# Nanobody mutations at the surface of a thioester dehydrase

An aspartate sits among the valines and leucine of a helix in the target, a thioester dehydrase from Alteromonadales. This helix, a nearby strand and several loops formed the site for a 125-residue nanobody (VHH). All structures and binding outcomes reported here are computational predictions, not experimental measurements.

Target sequence: MTENNNTVPEILSVRTENDKVTLELYVSEQLSYFSGHFPGAPILPGVVQLDWAVKYACEYLHMPTNVVHQVEVLKYQMVIKPDSKIELVLEQKSASKFTFALLSQSGTHASGRVIVKD

Starting nanobody: DVQLVESGGGLVQPGGSLRLSCAASGRTSSILGIGWFRQAPGKEREFVVAIFGSGVILDAVSLEGRFTISRDNAKNTVYLQINSLRPEDTAVYYCASLNLGSGSALYEPSGYAYWGQGTLVTVSS

Here is the predicted structure of the unmutated complex.
Amino acid sequence: MTENNNTVPEILSVRTENDKVTLELYVSEQLSYFSGHFPGAPILPGVVQLDWAVKYACEYLHMPTNVVHQVEVLKYQMVIKPDSKIELVLEQKSASKFTFALLSQSGTHASGRVIVKD
Amino acid sequence: DVQLVESGGGLVQPGGSLRLSCAASGRTSSILGIGWFRQAPGKEREFVVAIFGSGVILDAVSLEGRFTISRDNAKNTVYLQINSLRPEDTAVYYCASLNLGSGSALYEPSGYAYWGQGTLVTVSS
Repeated sequence: MTENNNTVPEILSVRTENDKVTLELYVSEQLSYFSGHFPGAPILPGVVQLDWAVKYACEYLHMPTNVVHQVEVLKYQMVIKPDSKIELVLEQKSASKFTFALLSQSGTHASGRVIVKD
Repeated sequence: DVQLVESGGGLVQPGGSLRLSCAASGRTSSILGIGWFRQAPGKEREFVVAIFGSGVILDAVSLEGRFTISRDNAKNTVYLQINSLRPEDTAVYYCASLNLGSGSALYEPSGYAYWGQGTLVTVSS
């Protein structure tokens, strides 16, 4: 599959504190994921949220690989709608582990623990 | 709609290697990821490996890294390289497009919306 425009969020800001990185994301209605999922009630697919978490963990936490060995305690608690501002909080737990959370003023949208291949 | 067609199955000896292909057509822009499953006779479909839109890969620890996924975006094709083949790898191998829903279904057939017809891999000594 080809990487296209409209498959990643706009990064509005990045804050880094040792083992923790917080990205402020704008989830544009123009993202291709909203077409067909679901008609009349567009929401960001859960797998895309995980995909973004791993991508940015590699980029900002410098995880050694994007090959995911295990995803633990994965929860999708609130939907993410078009044109949302969402914080992605990434926290490194070890050389091969990180946690992520997607947050807004309304609370937690998604969270999980990711273990990448060593 | 998405159509998926596997190819590359066949008879191989233990210790050998094989490359399977999964060609996607139709609404390929709607695909969030492609996964490989396998089903041995009398068994349930078992998750093997998946690749997401950004290139993120989800593997299965029990398969000890012998299964490598890659993709060719120009051909809308995903490949499964199977190395160090063992008799227990004998199965029909299916590719499937990732279904939208809970993240807990990433390892389960129920999370995947469209499926190929399968390609048979037989490993015999």

Residues are numbered sequentially along each chain, not by an antibody scheme. Initially, binder S54 in CDR2 hydrogen-bonded to the aspartate, target D51, while binder I57 and D59 paired backbone to backbone with the target around V68. Side chains from all three CDRs met target V47. Each trial was compared with the baseline, the best design up to that point.

## 1. D59->W

D59->W in CDR2 was disfavored by the calculation. The aspartate had packed against target V67 and H69, hydrogen-bonded to H69 and paired with the V68 backbone. Tryptophan only grazed V68 and H69, suggesting that its bulky ring fitted poorly beside the strand.

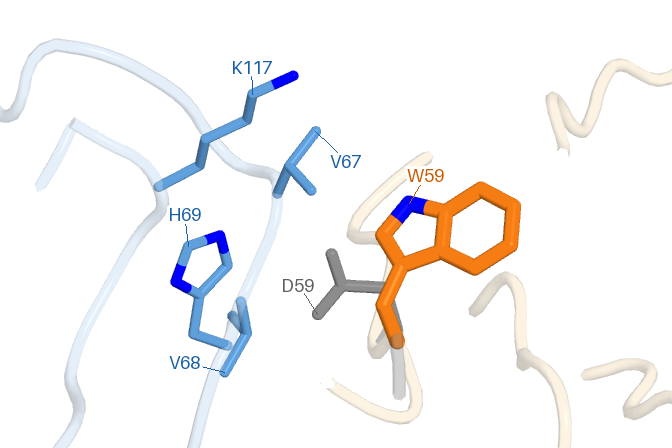
D59->W near target V67, V68, H69 and K117, with the old side chain gray, the new one orange and target residues blue. Throughout, dashed lines are the polar contacts of just the one model drawn; the text goes by what most predictions agree on, which may be fewer bonds.

## 2. L58->N

The calculation strongly disfavored L58->N in CDR2. Leucine had rested on target V68, which asparagine scarcely reached. Binder G55 and I57 lost their backbone bonds to target N66, and binder V56 left target V54, although binder L100 gained a bond to target H37. A nonpolar side chain here probably helped seat the loop.

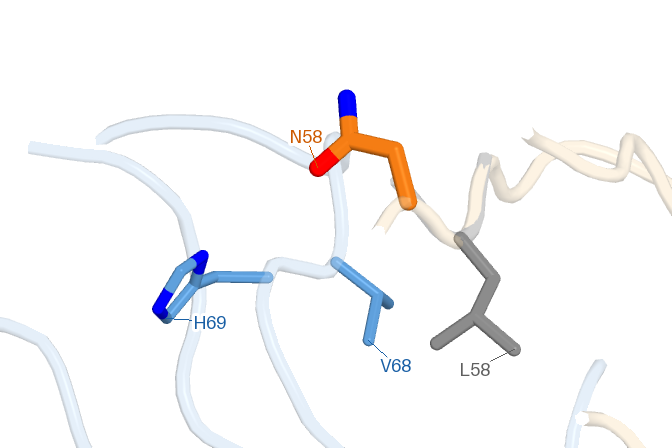
L58->N beside target V68 and H69, with the old binder overlaid on the new pose.

## 3. S54->N + V56->I

Together, the CDR2 mutations S54->N + V56->I were disfavored. Asparagine kept hydrogen bonds to target D51 and added bonds to T7, while isoleucine extended the valine's packing from target D51 and V54 to L50 and V68. Binder L100 reached target Y33, but binder L98 left V47. The richer local contacts did not explain the decline, and neither mutation could be singled out.

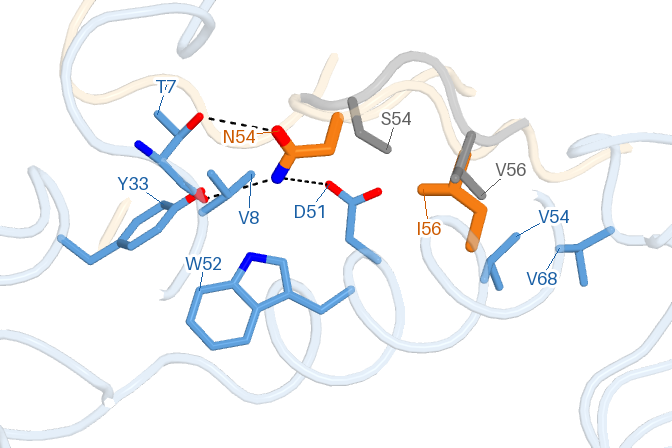
S54->N + V56->I among target T7, V8, Y33, D51, W52, V54 and V68.

## 4. Y107->G

Y107->G in CDR3 was strongly disfavored. Tyrosine had only brushed target H69, Q70 and V71, and glycine made no stable contact. So light a contact hardly accounted for the penalty; glycine may also have made the loop too flexible.

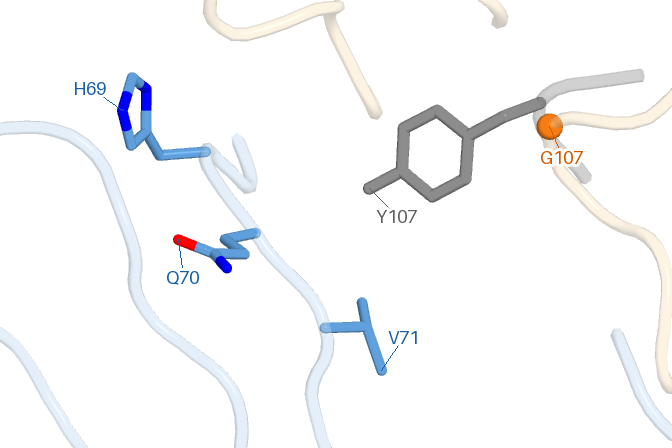
Y107->G opposite target H69, Q70 and V71.

## 5. L32->I + I57->L

The calculation was indifferent to L32->I + I57->L. In CDR1, isoleucine retained the leucine's contacts with target Y33, P45 and V47 and added V48. In CDR2, leucine preserved the packing on target V67 and the backbone bonds to N66 and V68. These similar side chains appeared to do the same work, and the baseline was kept.

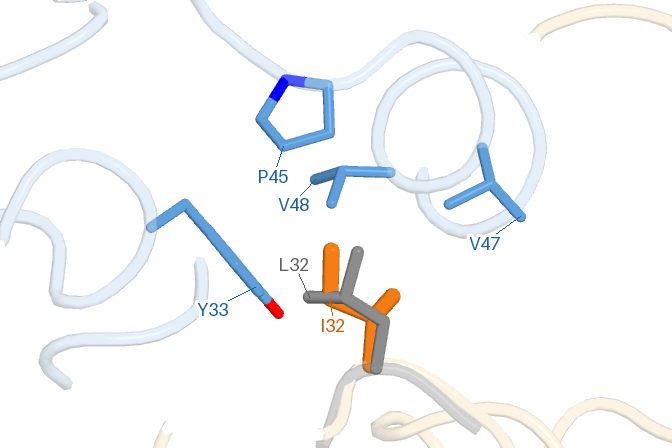
L32->I with target Y33, P45, V47 and V48.

## 6. D59->P

D59->P was heavily disfavored by the calculation. The aspartate's hydrogen bonds and packing gave way to a faint contact with target V68, and binder V61 left target H69. Proline lacks an amide hydrogen and restricts the backbone, either of which could have disrupted strand pairing.

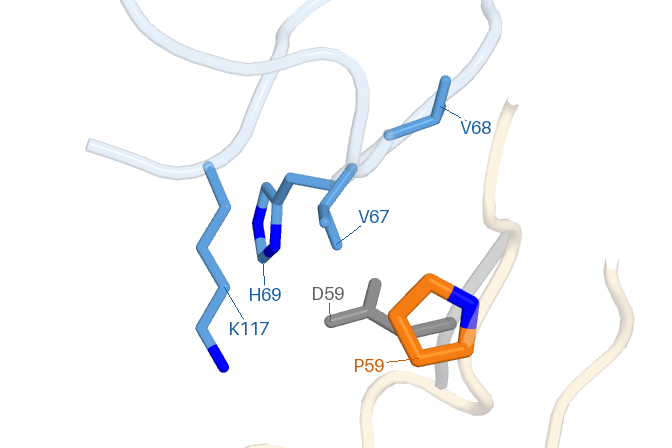
D59->P near target V67, V68, H69 and K117.

## 7. I31->V

I31->V in CDR1 was neutral and was not retained. Isoleucine had lain against target M1, whereas the shorter valine had no lasting partner. This contact with the chain terminus apparently contributed little.

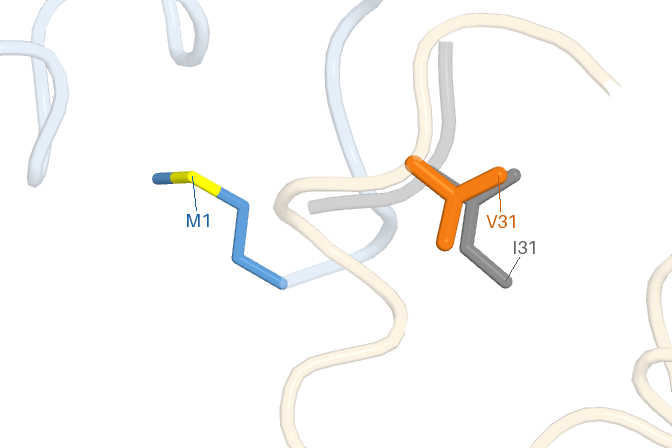
I31->V next to target M1.

## 8. S102->Y

S102->Y in CDR3 was neither favored nor disfavored. Serine had made no consistent contact with the target, nor did tyrosine, so the ring presumably found no surface to cover. The starting design remained the baseline.

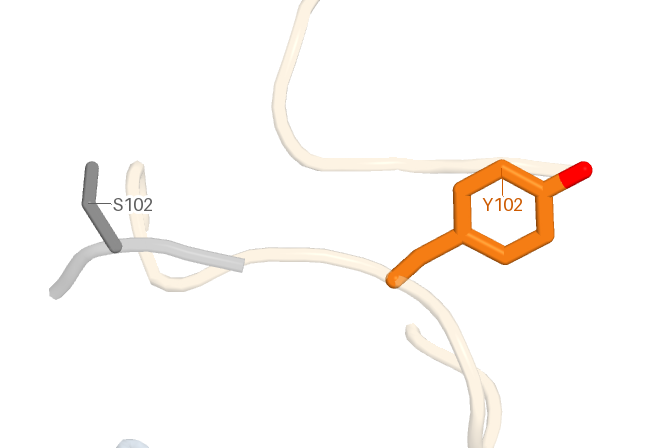
S102->Y with the old binder overlaid on the new pose and no target residue near enough to show.

## 9. G103->A

The calculation favored G103->A in CDR3. Glycine had skimmed target L74 and Y76; alanine packed against G46, V47 and Y76, and binder L32 gained contact with target V48. The methyl group probably filled a small nonpolar gap and may have steadied the loop. This design became the baseline.

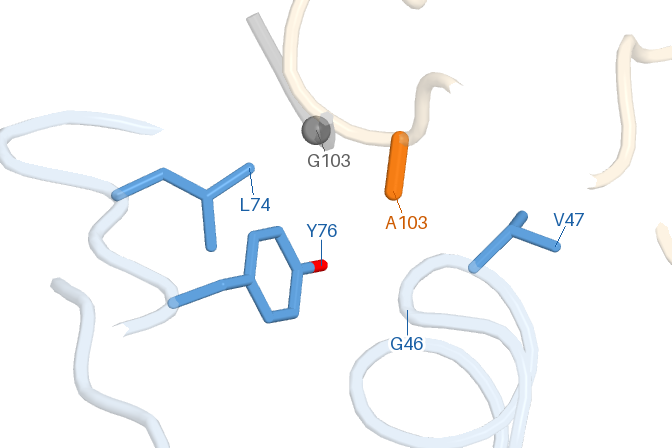
G103->A among target G46, V47, L74 and Y76.

## 10. S54->K

S54->K was strongly disfavored. Serine had bonded to target D51 through both side chain and backbone, but lysine kept only the backbone bond and formed no salt bridge. Binder I57 lost its pairing with target N66, and binder D59 left V67. New contacts with target F38 and Q70 did not compensate. Despite its complementary charge, lysine seemed too long for the position.

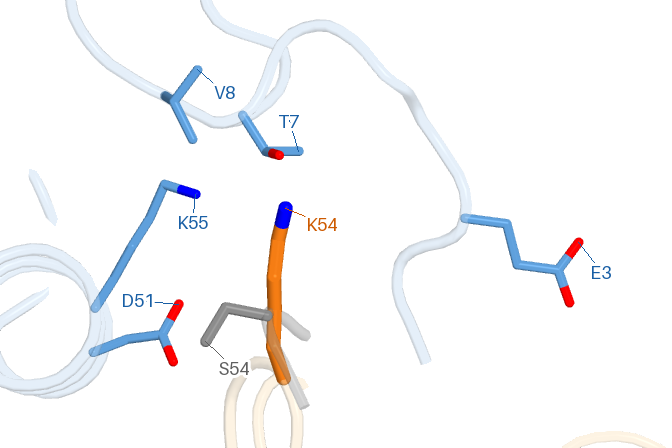
S54->K near target E3, T7, V8, D51 and K55.

## 11. F52->P + Y107->S

F52->P + Y107->S was strongly disfavored, and no reliable complex was predicted. In the baseline, CDR2 residue F52 had covered target V47, L50 and D51, while binder Y107 lay loosely along the strand from V68 to V71. Both rings were removed at once, so their contributions could not be separated.

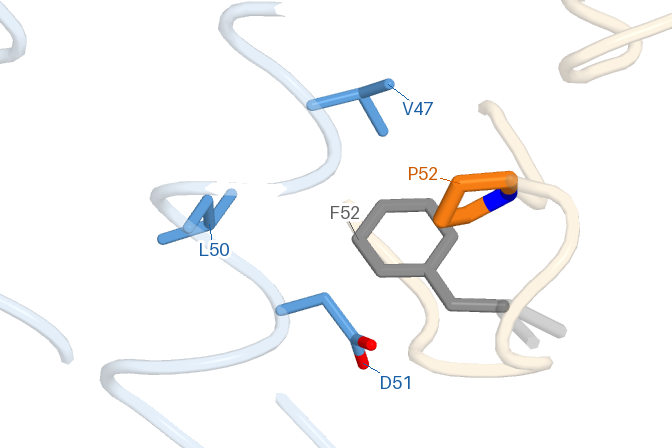
F52->P with target V47, L50 and D51.

## 12. Y107->F

Y107->F was favored by the calculation. Where tyrosine had only skirted the target strand, phenylalanine packed against H69. Binder V56 gained contact with target D51, although binder D59 lost its side-chain bond to H69. Removing the hydroxyl plausibly let the ring settle closer. The mutation joined A103 in the baseline.

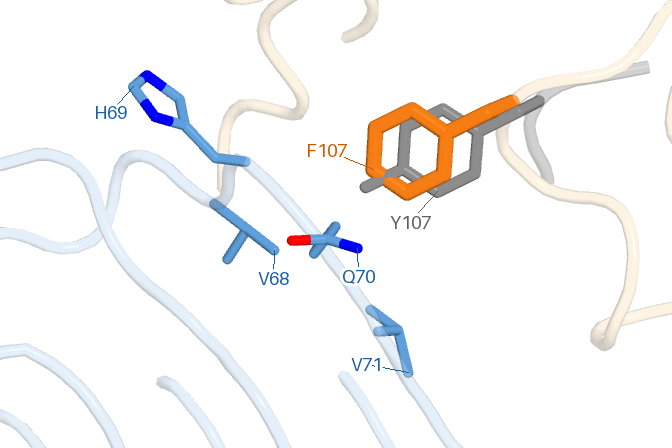
Y107->F alongside target V68, H69, Q70 and V71.

## 13. L98->I + F107->R

The CDR3 pair L98->I + F107->R made no appreciable difference and was not adopted. Both residues tried at binder position 98 touched target V47 only lightly. Arginine replaced ring packing on target H69 with hydrogen bonds to the V68 and H69 backbone. The pose shifted: CDR1 gained contacts with target M1, S32 and D51 but left P45, and binder F52 left V47 and L50. Gains and losses may have balanced.

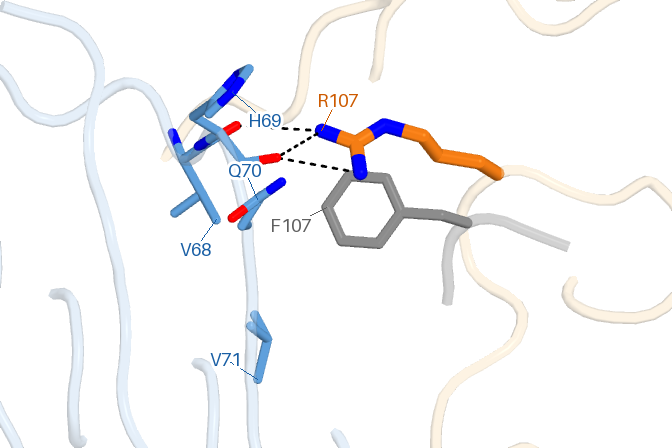
F107->R alongside target V68, H69, Q70 and V71.

## 14. G53->P + S102->A

The calculation disfavored G53->P + S102->A. In CDR2, glycine had grazed target D51, and proline grazed Y33 and D51; binder position 102 still had no steady partner. Binder F52 lost its packing on target L50 and D51, and at target H37 a bond from binder L100 gave way to packing by L32. Proline may have distorted CDR2, but it was not tested alone.

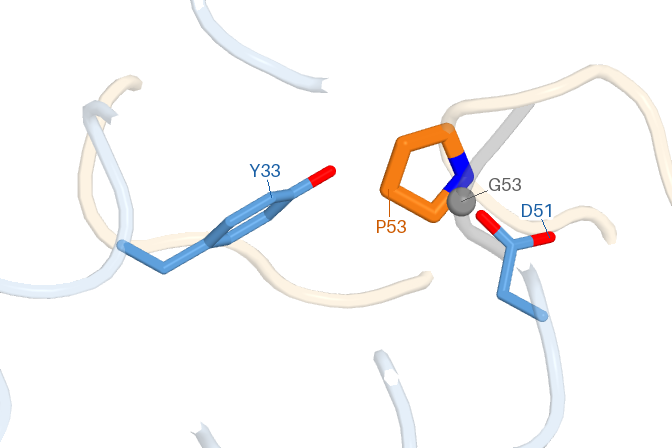
G53->P near target Y33 and D51.

## 15. S54->N

On its own, S54->N was strongly disfavored. Asparagine reproduced the serine's hydrogen bonds to target D51 and also packed against it, while binder L100 lost its backbone bond to target H37. These changes did not readily explain so large an effect. Together with the lysine result, it suggested that the position needed a small side chain.

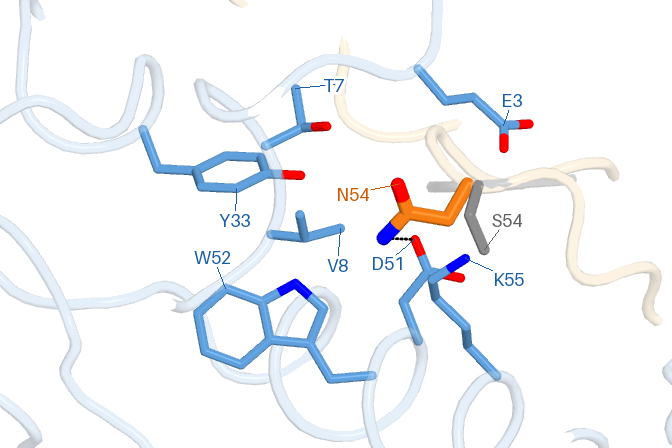
S54->N amid target E3, T7, V8, Y33, D51, W52 and K55.

## 16. L58->N

Applied to the baseline carrying A103 and F107, L58->N was again strongly disfavored. This time asparagine packed on target V68 as leucine had, but binder G55 lost its bond to target N66, and binder F52 left L50 and D51. Contact alone was apparently insufficient, since a polar amide is a poor partner for valine.

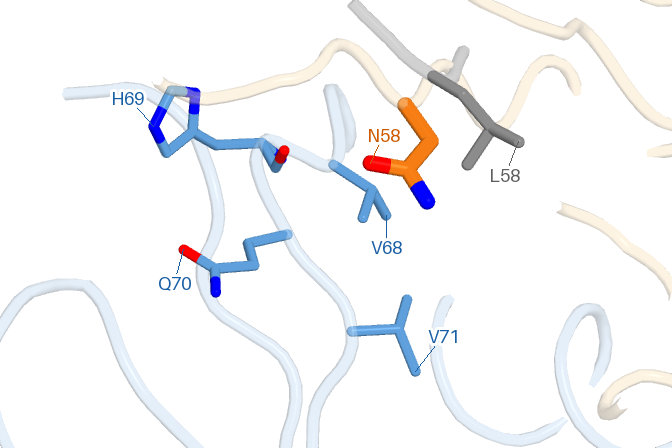
L58->N near target V68, H69, Q70 and V71.

## 17. G33->A + S102->A

G33->A + S102->A was favored, and both mutations were kept. Neither original residue had engaged the target consistently; A33 in CDR1 now brushed target M1, and A102 brushed V47. Binder R71, L100 and L106 gained packing on target M1, P45 and L50, respectively, while binder L32 left P45 and F52 left V47 and L50. The alanines may have adjusted the loops, but neither could be credited individually.

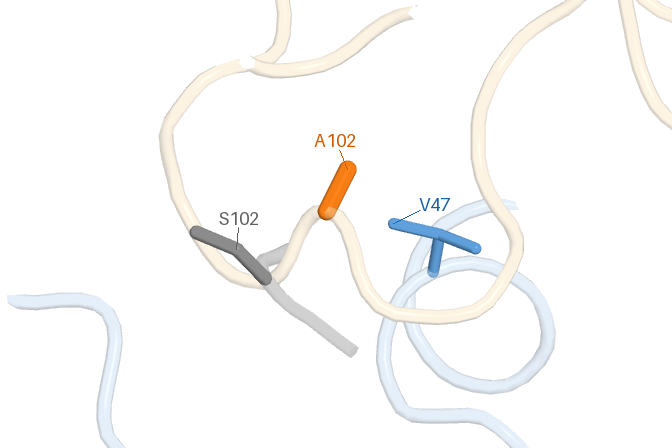
S102->A beside target V47.

## The resulting design

The best design combined G33->A + S102->A + G103->A + Y107->F. The calculation favored it over the start by a wide margin and predicted its interface with confidence.

Final nanobody: DVQLVESGGGLVQPGGSLRLSCAASGRTSSILAIGWFRQAPGKEREFVVAIFGSGVILDAVSLEGRFTISRDNAKNTVYLQINSLRPEDTAVYYCASLNLGAASALFEPSGYAYWGQGTLVTVSS

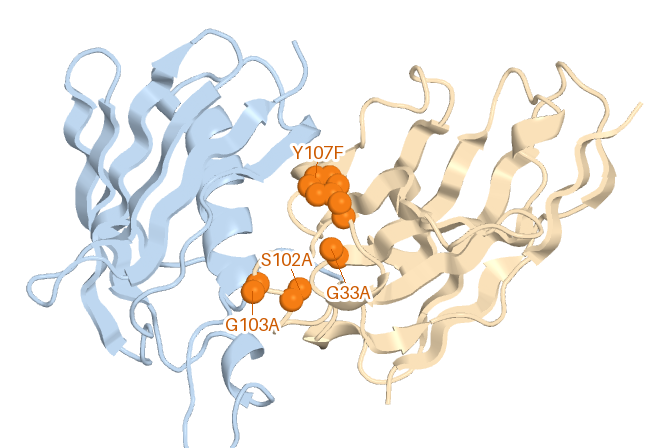
The final complex, with the target pale blue, the binder pale orange and side chains that differ from the start as orange spheres.

## What the predictions favored

Along target N66 to H69, the predictions favored an intact CDR2: backbone hydrogen bonds from binder G55, I57 and D59, with nonpolar L58 against target V68. Target D51 was best served by the small hydroxyl side chain of binder S54, with F52 packed alongside.

The nonpolar surface around target V47 and L50 suited aliphatic residues, supplied by binder L32, L98 and L106. In CDR3, alanine was preferred to glycine at 103, beside target Y76, and phenylalanine to tyrosine at 107, against target H69. Alanines at binder 33 and 102 were favored as a pair.

The substitutions to avoid were lysine or asparagine at binder 54, asparagine at 58, tryptophan or proline at 59, and glycine at 107. Prolines at 52 and 53 were also suspect, although each was tested only alongside another mutation.